# Antibody Fv replacements against Cys-tRNA(Pro)/Cys-tRNA(Cys) deacylase

The target is a bacterial Cys-tRNA(Pro)/Cys-tRNA(Cys) deacylase, an enzyme that removes cysteine from charged tRNA. The site spans loops, helices and strands, mixing charged side chains with aromatic and aliphatic ones.

Target sequence: MVGRETRRYNASMSKSKHVSETPATQFLRRHKVEFGEHPYDYVDHGGTEESARQLGVDEHRVIKTLVMEDEHAKPLIVLMHGDRTVSTKNLARQTGAKRIEPCKPEVANRHSGFLVGGTSPFGTRKAMPVYVESSILDLDVIYLNGGRRGYLVSIDPKLLTGLLNAKSVQCASVD

Starting Fv: VH: EVQLVQSGAEVKKPGESLKISCKGSGYTFSNFVIGWVRQMPGKGLEWMGIIDPRDSDTRYSPSFQGQVTISADKSISTAYLQWSSLKASDTAMYYCARVNPFFGNFYFWGQGTLVTVSS VL: DIQMTQSPSSLSASVGDRVTITCRASQSIKKKLNWYQQKPGKAPKLLIYAASVRQSGVPSRFSGSGSGTDFTLTISSLQPEDFATYYCQQGYGDPWTFGQGTKVEVK

Predicted starting complex, target first:
């Protein structure tokens, strides 16, 4: 679904229609964040490569929201470029965990309150520590899942530290 | 792969009607806004309007309001630009493009349709 | 309507030159400024959006800057394929409007 009106920047060209809010968009609106809405055709296992292709944007700017757990099964979120992987070894070192591994999809859904493929760091069911790959903060626009499959939001990444208390880490790996 | 394929060049006389097309493939057509851009011979680019194919919500530039009709048929993944009575001043290249309404840009373009209107 | 004025209207340059094109809006458009490249007989191609963000697949020699009313497109080292006409376009106000274009020609 497209056509979400933004207040000051695009009101005349984007007509507001009633569109189901997600916990993520509700969070962003409550914090008065300017964000863009970017629907696309969800494809199972398509990942950020597919959403980037459909939207005509650089996959490096499409950010994965990964729900992970430490050695005590305590959940955390890692924000990572779509075209990079997470070095769990480097992440564990920087967070003080003995090990960190991805959550299984069902576990990730339970912690975040979203379905995998639509997981957003905004408006999660449970509060979780958020870690952001430091090079993401150097971008001027990023795209994140907006809380449902087939729906990205775009924001200024510099807002992440204030909105989510996100901690900067260096855990990107080229696979 | 995503494609926007426009109908072929047209040679018309003043007063004739015309409907040119823009067919999207490789994606779900109704999920993306389509815009039309005019380029008169030797001139720059002019925004004509946009359409959301899902509900046919359409917005025209004031310069083109009442001069053309923008429409879409999502069942065949096609957007249209239409004149009821062509003028010689309608001679131009016409582009369709996918639009991002938030950034207000044209990020994926069709190949263009040349329309020539002359006596 | 928001008027977009490009400068210069044309320029001559050699391969390897640094090329700078400016675009001024008649009122603030924040960062809703887009740049396009168009070669003869071809459709325009989006280069830069949001004033400074390169579109996917655009070479790093292209960069954009600015906010408010004054914007710049820079080609750090002109290549043979960069001889073209460049347009700025604001996506902030209704109607969206283009600059008149800047033709970059071989010297």
């Amino acid at each position: 679904m497209v056509g979400r009106e933004t207040r000051r920047y695009n009101a005349s060209m984007s007509k507001s229609k009633h569109v189901s809010e997600t916990p993520a968009t509700q969070f962003l609106r409550r914090h008065k964040v300017e964000f863009g809405e970017h629907p696309y055709d969800y494809v199972d296992h398509g990942g950020t490569e597919e959403s980037a292709r459909q939207l005509g944007v650089d996959e490096h700017r499409v950010i994965k929201t990964l729900v992970m757990e430490d050695e005590h099964a305590k959940p955390l979120i890692v924000l990572m470029h779509g075209d990079r992987t997470v070095s769990t070894k480097n992440l564990a070192r920087q967070t003080g965990a003995k090990r960190i591994e991805p959550c299984k999809p069902e576990v990730a859904n339970r912690h975040s309150g979203f379905l995998v493929g639509g997981t957003s760091p905004f408006g999660t069911r449970k509060a979780m520590p958020v870690y952001v790959e430091s090079s993401i903060l150097d971008l001027d626009v990023i795209y994140l899942n907006g809380g449902r499959r087939g729906y990205l939001v775009s924001i200024d990444p510099k807002l992440l530290t204030g909105l989510l208390n996100a901690k900067s880490v260096q855990c990107a790996s080229v696979d | 792969e995503v494609q926007l394929v426009q109908s072929g060049a047209e040679v018309k006389k003043p007063g004739e009607s015309l409907k040119i097309s823009c067919k999207g493939s490789g994606y779900t057509f109704s999920n993306f806004v389509i815009g039309w851009v005019r380029q008169m011979p030797g001139k720059g680019l002019e925004w004509m309007g946009i359409i959301d194919p899902r509900d046919s919500d359409t917005r025209y530039s004031p310069s083109f309001q009442g001069q053309v009709t923008i429409s879409a048929d999502k069942s065949i993944s096609t957007a249209y630009l239409q004149w009821s009575s062509l003028k010689a001043s309608d001679t131009a290249m016409y582009y369709c493009a996918r639009v991002n309404p938030f950034f207000g840009n044209f990020y994926f373009w069709g190949q263009g349709t040349l329309v020539t209107v002359s006596s | 309507d928001i008027q977009m004025t490009q400068s210069p209207s044309s320029l001559s340059a050699s391969v390897g030159d640094r090329v700078t094109i400016t675009c001024r809006a008649s009122q603030s458009i924040k960062k809703k400024l887009n740049w396009y490249q168009q070669k003869p007989g071809k459709a325009p191609k989006l280069l830069i959006y949001a004033a400074s963000v390169r579109q996917s697949g655009v070479p790093s020699r292209f960069s954009g800057s600015g906010s408010g009313t004054d914007f710049t497109l820079t080609i750090s080292s002109l290549q043979p394929e960069d001889f073209a006409t460049y347009y700025c376009q604001q996506g902030y106000g209704d109607p969206w409007t283009f600059g008149q274009g800047t033709k970059v020609e071989v010297k």

All structures and outcomes here come from computational prediction, with nothing measured in a lab. Antibody residues are marked HC (heavy chain) or LC (light chain), and numbering is sequential along each chain. Each design is compared with the working design, the best so far, beginning with the starting Fv.

## LC V53I

LC V53I is a far poorer predicted binder. The original valine, in CDR-L2, rests against target Arg61 and Val141, whereas the isoleucine version cannot be placed reliably on the target. There may be no room for the extra carbon.

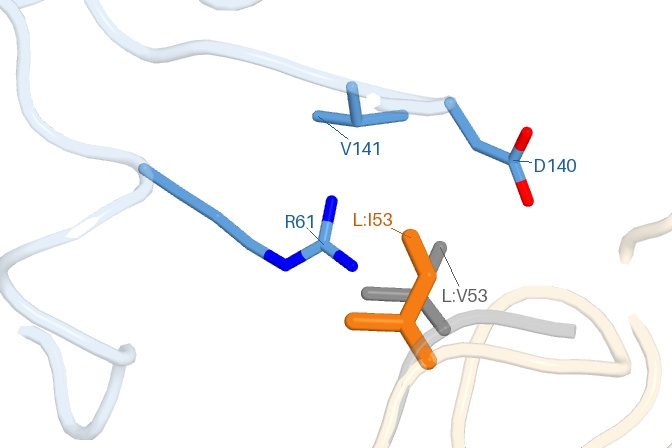
LC V53I beside target Arg61, Asp140 and Val141, with the old side chain gray, the new one orange and target residues blue. Only one of the repeated predictions is pictured each time, with dashes for its possible hydrogen bonds; a bond that most other predictions lack is treated as absent in the text.

## HC T28R and HC R54E

HC T28R with HC R54E comes out ahead in the prediction and becomes the working design. In CDR-H1, arginine trades threonine's hydrogen bonds to target Asp41 for a salt bridge. In CDR-H2, HC Arg54 has no stable partner, while glutamate grazes target Lys17. Both new charges complement their neighbours, but they arrive together and the binding pose moves, so neither can take sole credit.

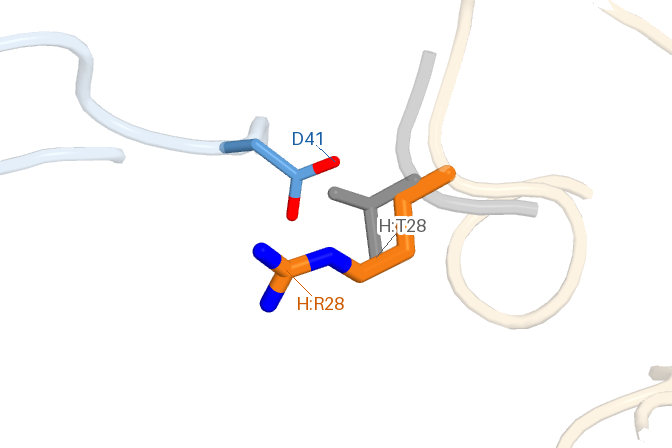
HC T28R beside target Asp41.

## LC S52K and LC D94T

Together, LC S52K and LC D94T are predicted to be neutral and are not kept. Lysine lies against target Asp140 in place of serine's hydrogen bond, without forming a salt bridge. Threonine, in CDR-L3, touches target Met13 as aspartate does. New packing elsewhere, on target Tyr40 and Met13, may offset the losses, which include HC Asn31's hydrogen bond to target Asp41.

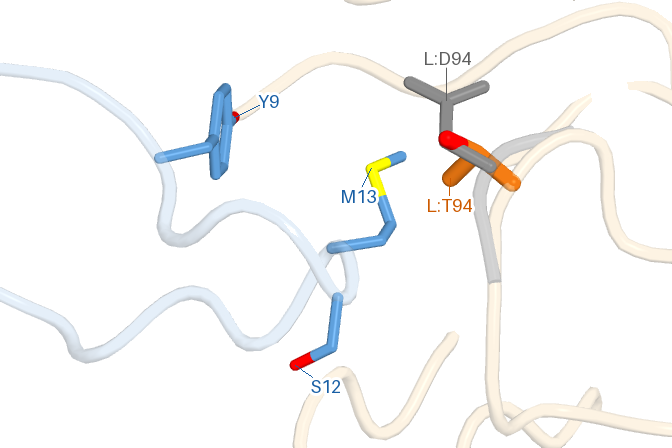
LC D94T with target Tyr9, Ser12 and Met13.

## HC F32L and HC D57V

The design with HC F32L and HC D57V falls far behind in the prediction. HC Phe32 lightly touches a patch including target Tyr40, Gln54 and Leu55, and HC Asp57 forms a salt bridge with target Lys15. Neither new side chain holds a contact, and the Fv shifts. Either replacement could be responsible.

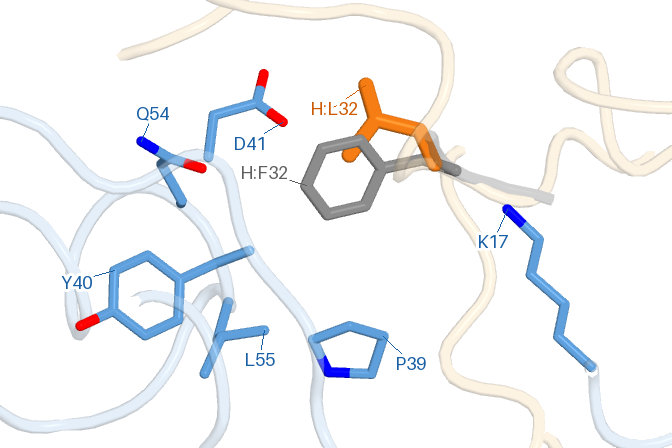
HC F32L among target Lys17, Pro39, Tyr40, Asp41, Gln54 and Leu55.

## HC D57E

HC D57E comes out level in the prediction, so aspartate stays. The longer glutamate keeps the charge but loses the salt bridge to target Lys15. That bridge therefore seems dispensable, suggesting that the previous design suffers from losing the aromatic ring or from exchanging an acid for valine.

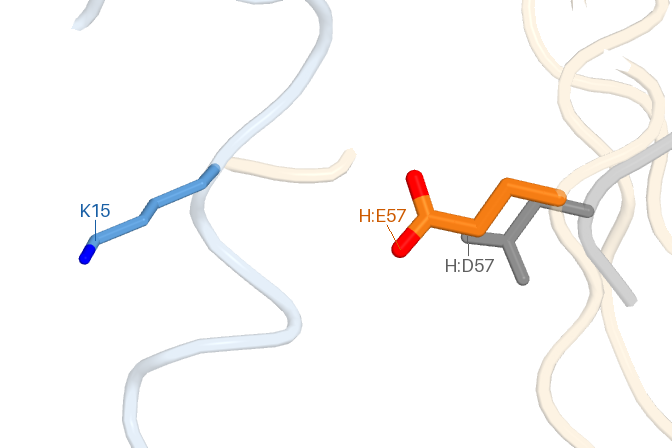
HC D57E near target Lys15.

## LC R54L and LC S56D

Pairing LC R54L with LC S56D is predicted to be strongly deleterious. Leucine gives up arginine's slight contact with target Arg61. Aspartate sits against target Val57 and Asp58 as serine does, but brings two negative charges close together. Repulsion is a plausible cause, though losing the arginine may also matter.

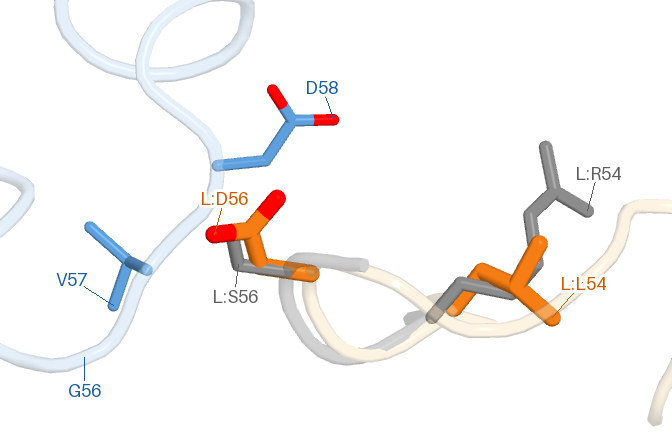
LC S56D and LC R54L with target Gly56, Val57 and Asp58.

## LC V53A and LC D94L

LC V53A plus LC D94L gives a better predicted binder, and both replacements join the working design. Alanine loses valine's packing on target Arg61 and Val141 but makes a backbone hydrogen bond to target Asp140. Leucine meets target Tyr9, where aspartate meets target Met13.

The Fv repositions, bringing HC Ile50 onto target Met13 and HC Phe103 onto target Val141, while HC Asn31, HC Trp47 and LC Ser56 lose contacts. Given the isoleucine result, a small residue may suit LC position 53, but alanine is not tested alone.

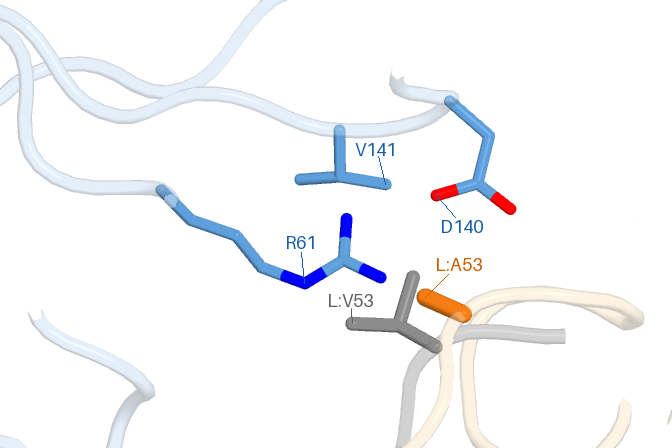
LC V53A beside target Arg61, Asp140 and Val141.

## LC G93Y

LC G93Y is predicted to be neutral and is not carried forward. The CDR-L3 glycine only brushes target Thr6, and tyrosine finds no lasting partner, so its ring appears to add nothing. LC Ser56 regains contact with target Val57 without evident benefit.

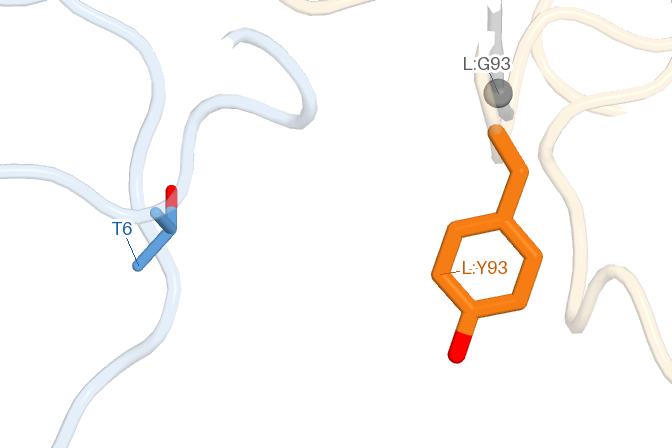
LC G93Y near target Thr6.

## LC Y49R

With LC Y49R, the Fv is a much poorer predicted binder. This framework tyrosine hydrogen-bonds to target Tyr143, and with arginine no dependable complex emerges. Losing the ring and its hydroxyl may remove an anchor.

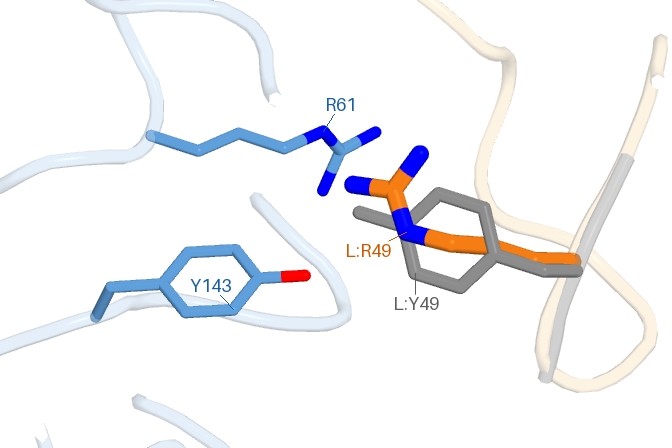
LC Y49R laid onto the working design's pose, with target Arg61 and Tyr143.

## HC D52N and HC D55V

HC D52N with HC D55V comes out behind in the prediction. HC Asp52 skims target Met13 and Lys17, while asparagine settles against the methionine. Valine loses HC Asp55's salt bridge to target Lys17 and only grazes target Ser16. Packing appears elsewhere on target Tyr9 and Ser16, but HC Phe103 leaves target His38. Removing two acids near the target's lysines probably costs more than the new packing returns.

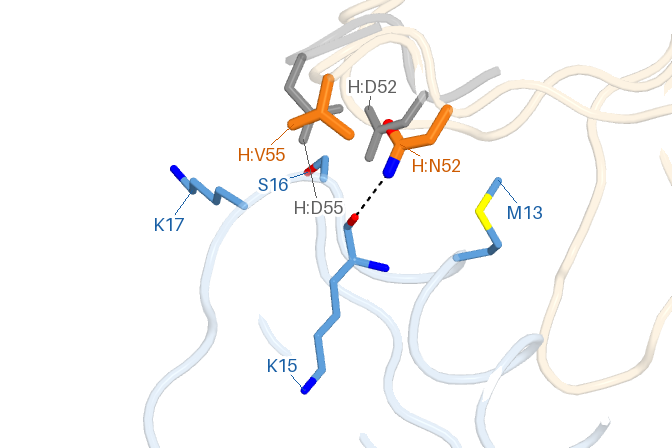
HC D52N and HC D55V with target Met13, Lys15, Ser16 and Lys17.

## HC G26Y and LC Y49S

The combination of HC G26Y and LC Y49S is predicted to be highly deleterious. In the working design, HC Gly26's backbone hydrogen-bonds to target Arg53, and LC Tyr49 bonds to target Tyr143. The variant's placement is too uncertain to assign contacts. Both designs lacking LC Tyr49 fare badly, which points to that tyrosine, although replacing the glycine may contribute.

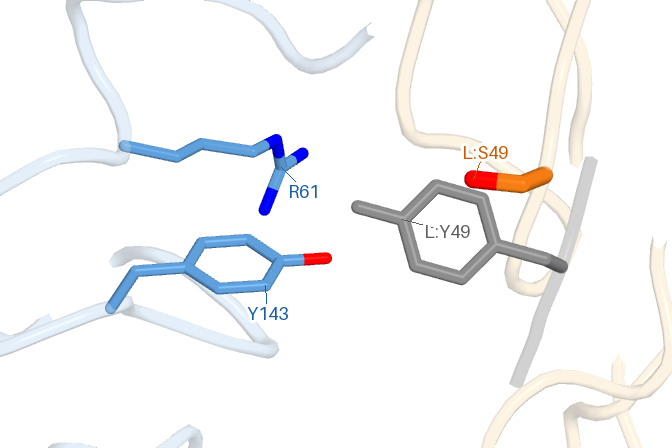
LC Y49S with target Arg61 and Tyr143.

## LC R54P

LC R54P is a poorer predicted binder. Arginine and proline both make only marginal contact with target Arg61, so the contacts do not explain the result. Since the design with leucine here also falls behind, arginine may help support CDR-L2.

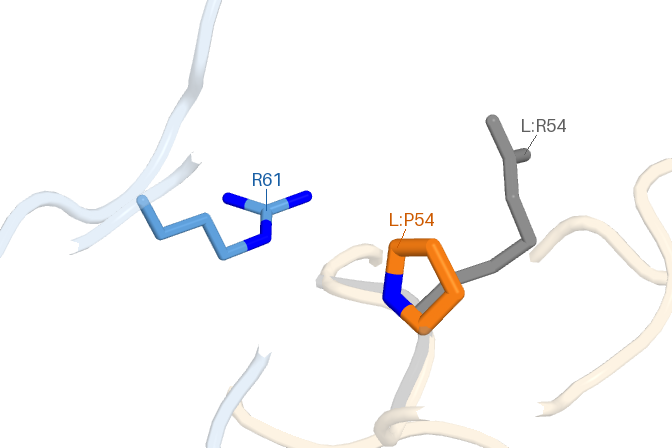
LC R54P near target Arg61.

## HC R59L and HC F103P

HC R59L and HC F103P together come out far behind in the prediction. HC Arg59 hardly reaches target Met13, whereas HC Phe103, in CDR-H3, nestles against target His38, Val141 and Tyr143. The variant has no trustworthy bound arrangement. Proline is the likelier cause, since it removes the ring and constrains the loop, but the pair is not separated.

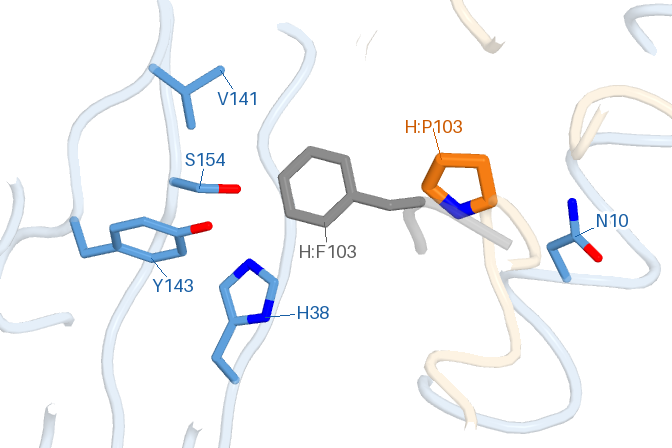
HC F103P laid onto the working design's pose, with target Asn10, His38, Val141, Tyr143 and Ser154.

## HC N31L

HC N31L is predicted to be strongly beneficial and is kept. By this stage the asparagine has lost its hydrogen bond to target Asp41 and only brushes that residue and target Tyr40. Leucine packs against both, and its backbone hydrogen-bonds to target Lys15. HC Phe32 also closes onto target Tyr40, while HC Asp52 gains a salt bridge to target Lys15 and a hydrogen bond to target His18. Exchanging an underused polar group for a hydrophobic one seems to seat both CDR-H1 and CDR-H2 more closely.

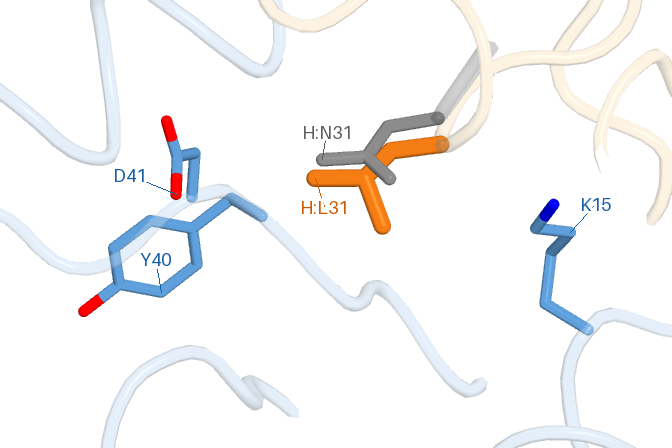
HC N31L with target Lys15, Tyr40 and Asp41.

## HC T28R, N31L and R54E with LC V53A and D94L

The best design overall carries these five replacements and is a far better predicted binder than the starting Fv, with a confidently modelled interface.

Final Fv: VH: EVQLVQSGAEVKKPGESLKISCKGSGYRFSLFVIGWVRQMPGKGLEWMGIIDPEDSDTRYSPSFQGQVTISADKSISTAYLQWSSLKASDTAMYYCARVNPFFGNFYFWGQGTLVTVSS VL: DIQMTQSPSSLSASVGDRVTITCRASQSIKKKLNWYQQKPGKAPKLLIYAASARQSGVPSRFSGSGSGTDFTLTISSLQPEDFATYYCQQGYGLPWTFGQGTKVEVK

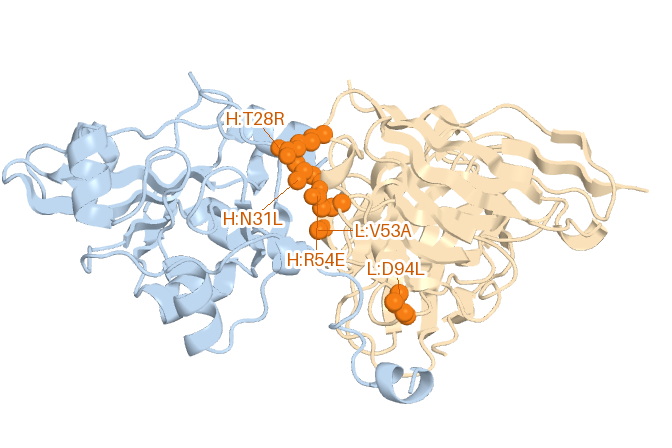
The final complex, with the target pale blue, the Fv pale orange and side chains that differ from the start as orange spheres.

## What the predictions favor

In CDR-H1, the predictions most clearly favor hydrophobic HC Leu31 against target Tyr40 and Asp41. HC Arg28, tested only in a pair, adds a complementary charge. They also favor an acidic CDR-H2 facing target Lys15, Lys17 and His18.

Aromatic residues appear to anchor the Fv on the target's strands: HC Phe102 on target Glu34 to Gly36, HC Phe103 on target His38 and Tyr143, and LC Tyr49 bonded to target Tyr143. A small residue at LC position 53 is favored in combination with LC Leu94.

The changes to avoid are enlarging LC position 53 and replacing LC Tyr49 or LC Arg54. Paired replacements also warn, less directly, against an acid at LC position 56, stripping acids from CDR-H2, and losing the rings of HC Phe32 or HC Phe103.